Shaping a nanobody against a bacterial calcium-binding protein

The target is a calcium-binding protein from a gammaproteobacterium, possibly just one domain of it.

Target sequence: MAAKFTAKYLDKLIEAATTDAYIESEQVSGFFSLIEDNLVVPFKTRVLGQLVTVTGIDITESDQIVAICTFGKTAQAIPVLDLPMSAPFPEGAEWVAAYRRWCGS

Starting nanobody: QVQLQESGGGLVQAGGSLRLSCAASGNTSSISSMGWYRQAPGKEREFVAGILFGVINYADSVKGRFTISRDNAKNTVYLQMNSLKPEDTAVYYCAALDRGSDFLYWGQGTQVTVSS

Computed backbone of the complex, before any changes:
């Protein structure tokens, strides 16, 4: 996915997501709250070339933010960082981009 | 709990062929889906071919030239790459999806270099 947002903008989002969070698990919870509040579901994306629908966002016991993806009768949790995002981008995609930058930096 | 090992990469002239293999090991009984992505230097990782819950998909850039297949008994996915072009030069990564888990597993990658 090509970058849609400036590093400066994403750094502001990172600061907002990690405000008053002093350890990594609190920081991940901050990102989860903002993604859950702002990322508009449902939206479609492709996994292994197949069009799937993202219907929700969750966080696991191991502090991994996951997308709930559906295809036919199957639902699967997939780490949000492994979820390719392409146009048209869902509203709130900037928070996933900020999370990706925080994890990859 | 699942490990993916790619093999079959190398140097080949344009117009040539290569066959990639990706063997899954470990706790493989719940692997529902496997496929291939690639990443050229300075570019984002892109989808190549995949089998998601039994449905085969190809990227437009490889349709008609690449064929994906899977041997479920061996937990191995193959990518037959024909009519190779310099644009196919990349590190090819295997990916697998576990039906009951939170993870998309990745292999370490195998280099494919297509020379003119």
């Amino acid at each position: 996915m090509a970058a849609k947002f400036t590093a400066k903008y994403l750094d502001k989002l990172i600061e907002a997501a990690t405000t008053d969070a002093y350890i990594e698990s609190e920081q991940v919870s901050g990102f989860f709250s903002l993604i859950e509040d702002n990322l508009v579901v449902p939206f479609k994306t492709r996994v292994l070339g197949q069009l799937v629908t993202v219907t929700g966002i969750d966080i696991t016991e191991s502090d991994q933010i996951v997308a709930i993806c559906t295809f036919g009768k199957t639902a699967q949790a997939i780490p949000v960082l492994d979820l390719p995002m392409s146009a048209p981008f869902p509203e709130g995609a900037e928070w996933v981009a900020a999370y990706r930058r925080w994890c990859g930096s | 709990q699942v490990q993916l090992q790619e093999s079959g990469g190398g140097l080949v002239q344009a117009g040539g062929s290569l066959r990639l293999s990706c063997a899954a090991s470990g706790n493989t009984s719940s692997i529902s889906s496997m496929g291939w992505y690639r990443q050229a230097p300075g570019k984002e990782r892109e989808f190549v071919a995949g089998i998601l819950f039994g449905v085969i998909n190809y990227a437009d850039s490889v349709k008609g030239r690449f064929t994906i297949s899977r041997d479920n008994a061996k937990n191995t996915v193959y990518l037959q790459m024909n009519s190779l072009k310099p644009e196919d030069t990349a590190v090819y990564y295997c990916a697998a999806l576990d039906r009951g888990s939170d993870f998309l597993y990745w292999g370490q990658g195998t280099q494919v270099t297509v020379s003119s």

The site consists mostly of strands, with Leu48 and Gly49 in a loop and Asp82 in a helix. Numbering is sequential along each chain, not by an antibody scheme. All structures and outcomes here come from computation rather than experiment. Each step swaps binder residues in the template, the best design so far, and the residues they touch belong to the target.

The first step changes leucine 104 to methionine in CDR3. The starting nanobody has no reliable pose, so the leucine's contacts are unknown. The predicted effect is favorable, and this becomes the template. Met104 rests against Leu48 and Asp82, perhaps because its flexible chain adapts to them.

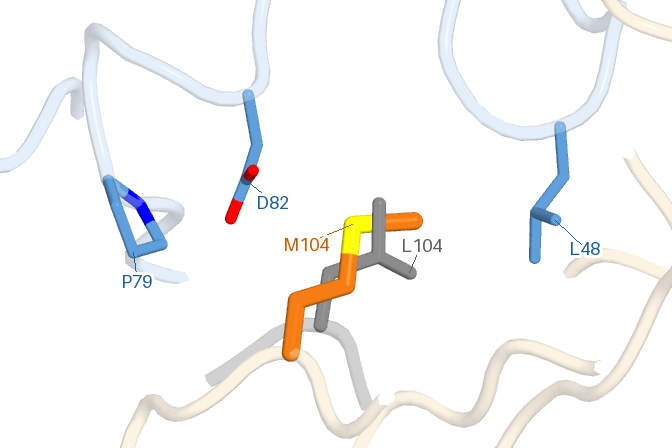
Leucine 104 to methionine near Leu48, Pro79 and Asp82, with the old side chain gray, the new orange and target residues blue. Throughout, dashed lines are the polar contacts of just the one model drawn; the discussion ignores those that don't recur across predictions.

Next come glycine 50 to tyrosine and phenylalanine 53 to leucine, in CDR2. Gly50 grazes Leu48, and Phe53 leans on Thr74. This binder is predicted to be far weaker than the template. No clear pose emerges, possibly because a ring cannot fit where glycine sat.

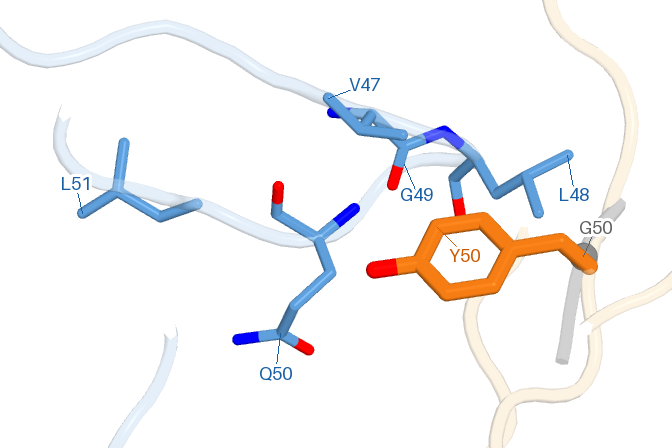
Glycine 50 to tyrosine, overlaid on the template's pose near Leu48 and Gly49.

Arginine 99 to tyrosine replaces a CDR3 residue that skims Thr74, Ala75 and Gln76. The computed outcome is a loss of binding. The pose becomes uncertain, and the contacts do not explain why.

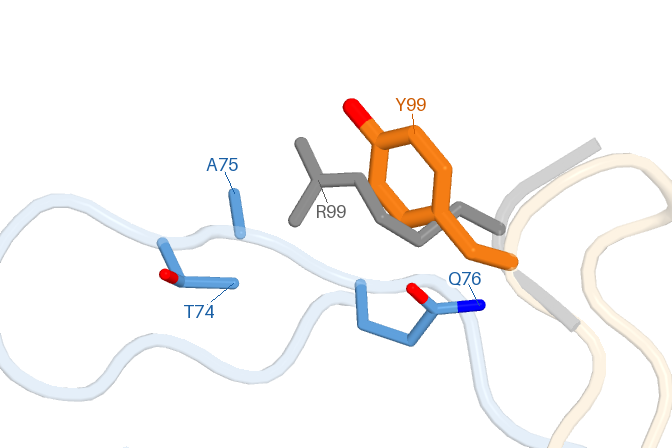
Arginine 99 to tyrosine beside Thr74, Ala75 and Gln76.

Methionine 34 to tyrosine, in CDR1, accompanies leucine 97 to tryptophan, in CDR3. Met34 brushes Leu48, while Leu97 sits against Ile78. The binder is expected to bind much less tightly. It finds no settled pose, and either ring may be too bulky.

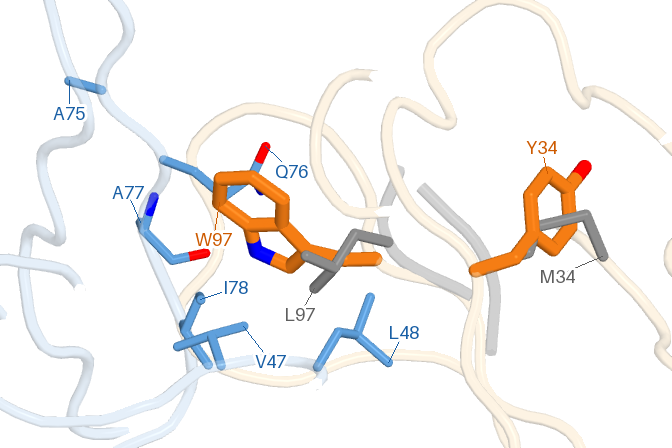
Methionine 34 to tyrosine and leucine 97 to tryptophan, overlaid on the template's pose near Leu48 and Ile78.

The next step combines glycine 35 to aspartate, leucine 52 to glycine, arginine 99 to lysine and methionine 104 to phenylalanine. Gly35, Leu52 and Met104 all border Leu48, with Leu52 also meeting Gln50 and Met104 Asp82; Arg99 skims its strand. The modelled effect is strongly unfavorable. The pose dissolves, plausibly because Leu48 loses nonpolar cover and gains a charged neighbor.

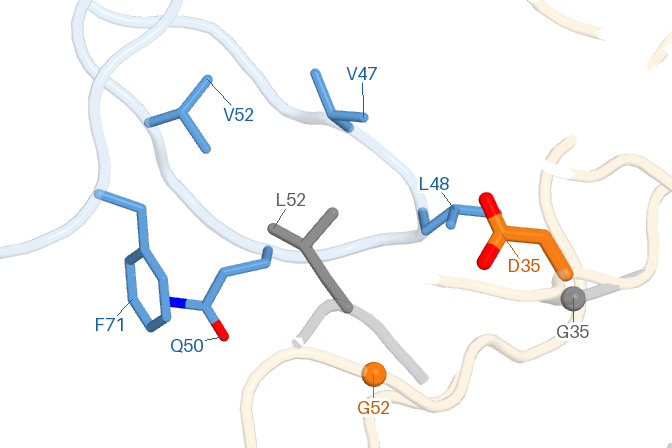
Leucine 52 to glycine and glycine 35 to aspartate, overlaid on the template's pose near Leu48 and Gln50.

Serine 33 to phenylalanine alters a CDR1 residue in light contact with Leu48. The variant is a far weaker predicted binder. It has no dependable pose, which suggests little room here for a ring.

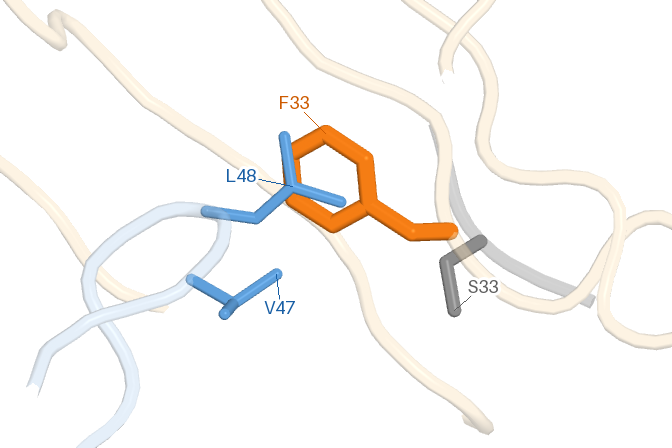
Serine 33 to phenylalanine, overlaid on the template's pose near Val47 and Leu48.

Glycine 50 to isoleucine, leucine 52 to asparagine, phenylalanine 53 to tyrosine and arginine 99 to glutamine come together. The old residues lie along Leu48, Gln50 and Thr74 through Gln76. The result is a large predicted loss of binding. No firm pose remains; crowding at 50 or polarity at 52 could be responsible.

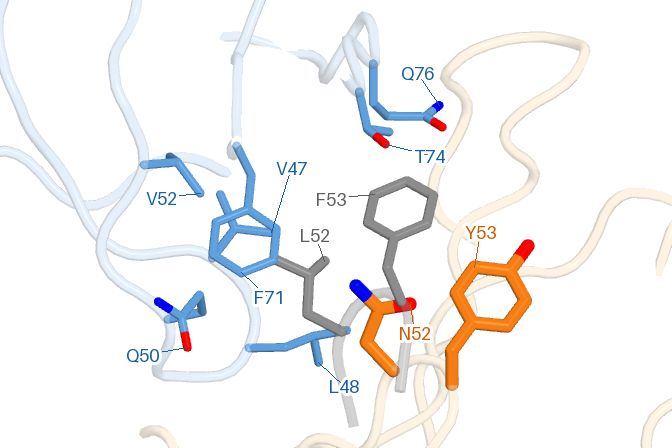
Leucine 52 to asparagine and phenylalanine 53 to tyrosine, overlaid on the template's pose near Leu48, Gln50 and Thr74.

Another step makes leucine 52 to phenylalanine, phenylalanine 53 to isoleucine, alanine 95 to arginine and arginine 99 to serine. Leu52 meets Leu48 and Gln50, Phe53 meets Thr74, Arg99 skims Thr74 through Gln76, and Ala95 has no steady partner. The binder is expected to bind much more tightly and becomes the template.

Phe52 now spans Val47, Leu48, Gln50, Phe71, Gln76 and Ile78, while Ile53 touches Phe71 and Gln76. Arg95 lies against Leu48 and forms a salt bridge with Asp82. Ser99 hydrogen bonds to Gln76, and the binder's Asp102 gains bonds to Gln64 and Gln76, although its Val55 leaves Phe71. Broader packing and matched polar partners probably both help, but no single swap can take the credit.

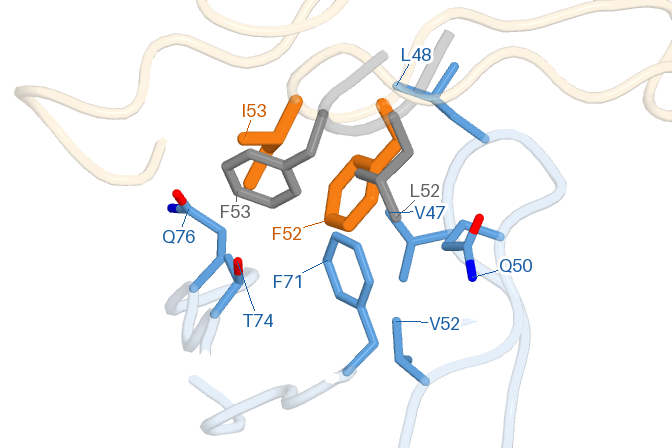
Leucine 52 to phenylalanine and phenylalanine 53 to isoleucine among Leu48, Phe71 and Gln76.

Phenylalanine 52 to isoleucine and methionine 104 to isoleucine alter that broad ring contact and a side chain touching Leu48, Ile78 and Asp82. The predicted effect is sharply unfavorable. The pose is lost although both replacements are nonpolar, so shape and reach seem to matter.

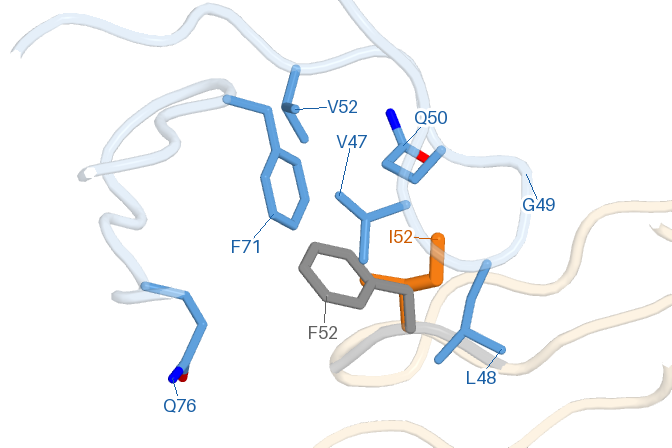
Phenylalanine 52 to isoleucine, overlaid on the template's pose near Leu48, Phe71 and Gln76.

Leucine 97 to threonine is paired with aspartate 102 to threonine. Leu97 covers Gln76 and Ile78; Asp102 touches Ala77 and bonds to Gln76 and, through its backbone, Gln64. This binder is modelled as far weaker. Thr97 makes only glancing contacts, Thr102 bonds to Gln64 alone, and the binder's Phe52 and Ser99 let go of Gln76. A new bond from its Ser32 to Gln76 apparently cannot compensate.

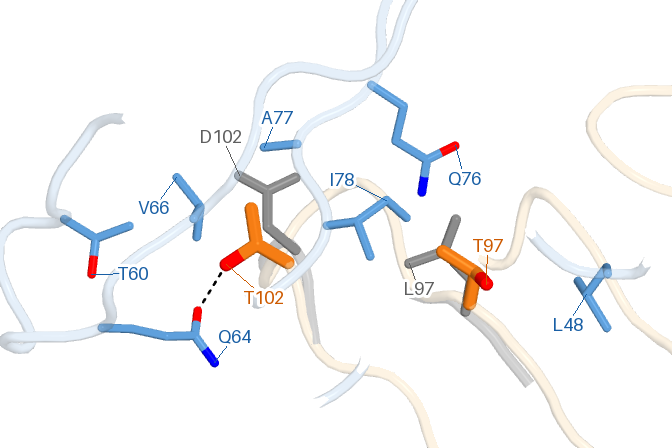
Leucine 97 to threonine and aspartate 102 to threonine near Gln64, Gln76 and Ile78.

Glycine 50 to arginine, isoleucine 53 to glycine, serine 99 to histidine and phenylalanine 103 to tyrosine follow. Gly50 grazes Leu48, Ile53 meets Phe71 and Gln76, Ser99 bonds to Gln76, and Phe103 rests on Gln64. The computed outcome is a large loss of binding. Without a credible pose, the cause cannot be traced to one swap.

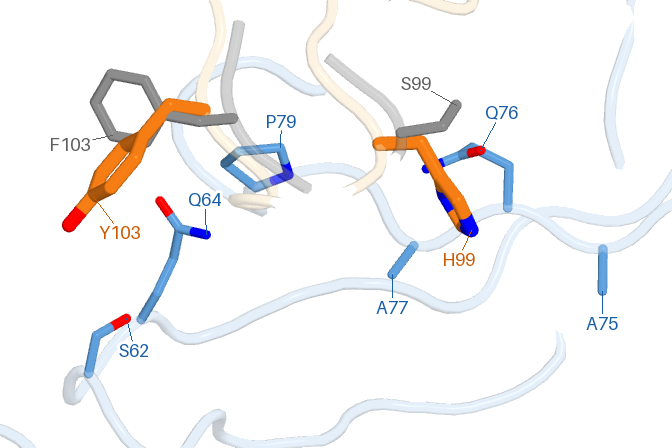
Serine 99 to histidine and phenylalanine 103 to tyrosine, overlaid on the template's pose near Gln64 and Gln76.

Serine 33 to leucine and serine 101 to histidine replace residues that brush Leu48 and Gln64, respectively. Binding is expected to be much less tight. His101 stays marginal. Leu33 does press on Leu48, but the binder's Phe52 and Arg95 lose that residue and its Leu97 loses Ile78. The added bulk may push better contacts apart.

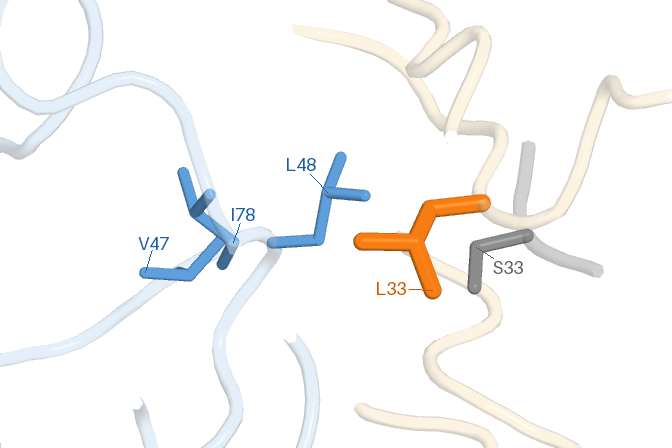
Serine 33 to leucine near Val47, Leu48 and Ile78.

The next swaps are glycine 35 to tyrosine, leucine 97 to aspartate, aspartate 102 to serine and phenylalanine 103 to aspartate. Gly35 borders Leu48, and the others line Gln64 and Gln76 through Ile78. The predicted effect is heavily unfavorable. No stable pose appears; a charge facing Ile78 is one plausible cause.

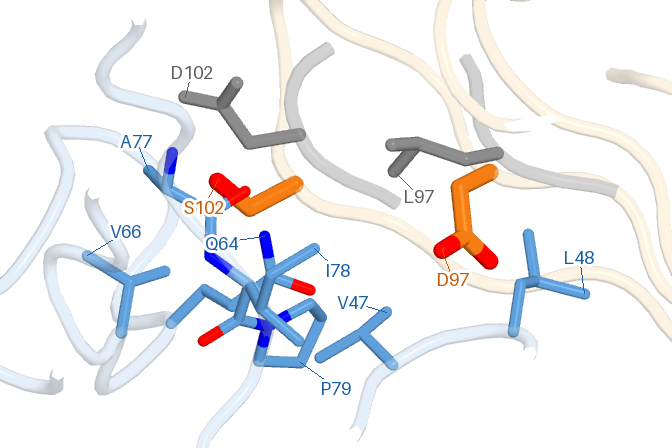
Aspartate 102 to serine and leucine 97 to aspartate, overlaid on the template's pose near Gln64, Ala77 and Ile78.

Aspartate 102 to proline comes with phenylalanine 103 to threonine. Asp102 engages Gln64, Gln76 and Ala77, and Phe103 rests on Gln64. The variant is a stronger predicted binder and becomes the template. Pro102 keeps the backbone bond to Gln64 and nestles against Val66, Ala77 and Pro79, while Thr103 makes only light contact. Proline's nonpolar ring likely suits this patch and may stiffen the loop, outweighing the lost bond to Gln76.

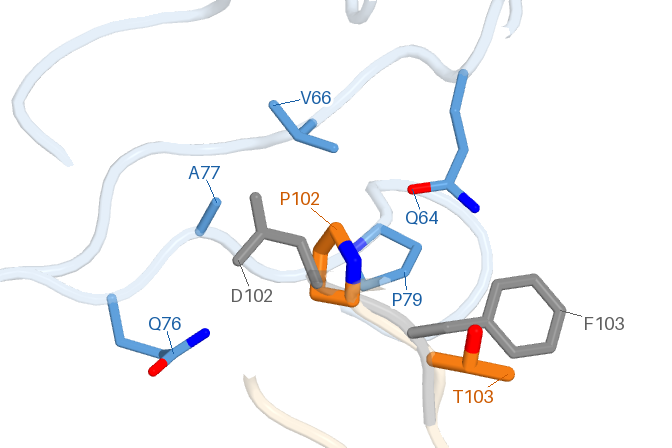
Aspartate 102 to proline and phenylalanine 103 to threonine near Gln64, Val66, Ala77 and Pro79.

Serine 33 to threonine joins glycine 50 to tyrosine, serine 99 to tyrosine and proline 102 to tyrosine. Ser33 and Gly50 flank Leu48, Ser99 bonds to Gln76, and Pro102 occupies its nonpolar patch. The modelled outcome is a large loss of binding. The pose is no longer defined, perhaps from crowding by the rings.

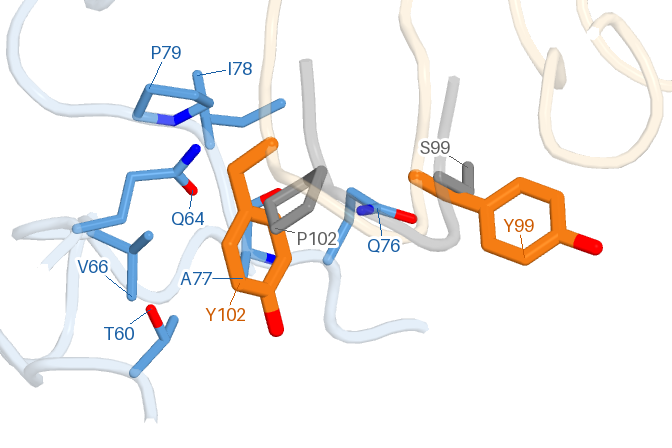
Proline 102 to tyrosine and serine 99 to tyrosine, overlaid on the template's pose near Val66, Gln76 and Pro79.

Methionine 34 to valine, isoleucine 53 to phenylalanine, arginine 95 to alanine and proline 102 to serine are made together. Met34 brushes Leu48, Ile53 touches Gln76, Arg95 pairs with Asp82, and Pro102 covers Val66, Ala77 and Pro79. The binder is expected to bind less tightly. The salt bridge disappears, and Ser102 holds only Ala77, bonding to its backbone. Phe53 reaches Thr74 and the binder's Trp106 bonds to Asp82, which may soften the loss.

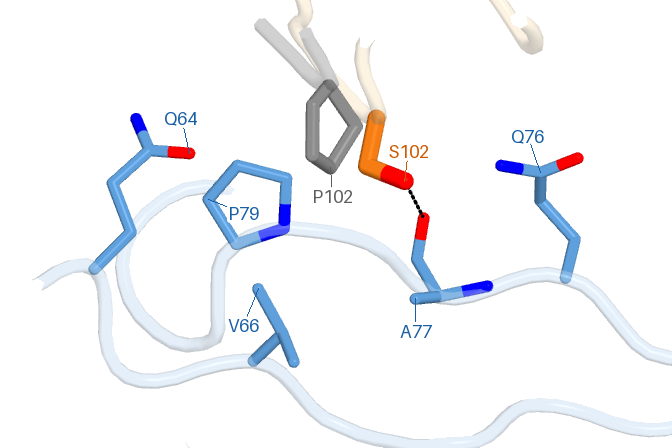
Proline 102 to serine near Val66, Ala77 and Pro79.

Glycine 35 to alanine, glycine 50 to aspartate, phenylalanine 52 to tyrosine and serine 99 to valine form another step. Both glycines border Leu48, Phe52 stretches from there to Phe71, and Ser99 bonds to Gln76. The predicted effect is strongly unfavorable. No convincing pose survives, possibly because new polar groups crowd Leu48 and valine lacks serine's hydroxyl.

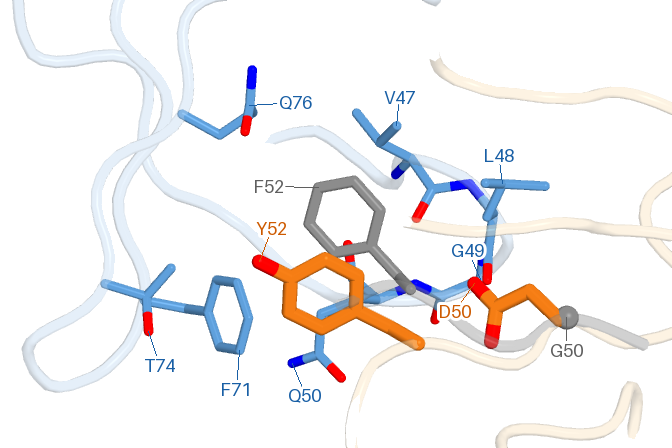
Phenylalanine 52 to tyrosine and glycine 50 to aspartate, overlaid on the template's pose near Leu48, Gln50 and Phe71.

The best design is therefore the template carrying Phe52, Ile53, Arg95, Ser99, Pro102, Thr103 and Met104. It is predicted to bind far better than the start, with a confidently modelled interface.

Final sequence: QVQLQESGGGLVQAGGSLRLSCAASGNTSSISSMGWYRQAPGKEREFVAGIFIGVINYADSVKGRFTISRDNAKNTVYLQMNSLKPEDTAVYYCRALDSGSPTMYWGQGTQVTVSS

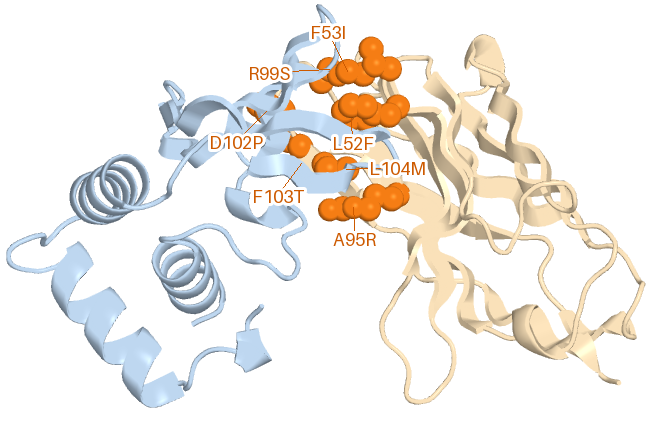
The final complex, with the target pale blue, the binder pale orange and changed side chains as orange spheres.

The predictions favor a binder that surrounds the target's Leu48, using Phe52, Arg95, the flexible Met104 and the framework's Tyr37 and Phe47. They favor an aromatic ring without a hydroxyl at 52, a positive charge at 95 facing Asp82, and leucine at 97 over Ile78. A small hydrogen-bonding side chain at 99 suits Gln76, and proline at 102 suits Val66, Ala77 and Pro79. They disfavor bulk at binder position 33, replacing the glycines at 35 and 50, and polar residues at 52 or 97, though most of these lessons rest on swaps made in combination.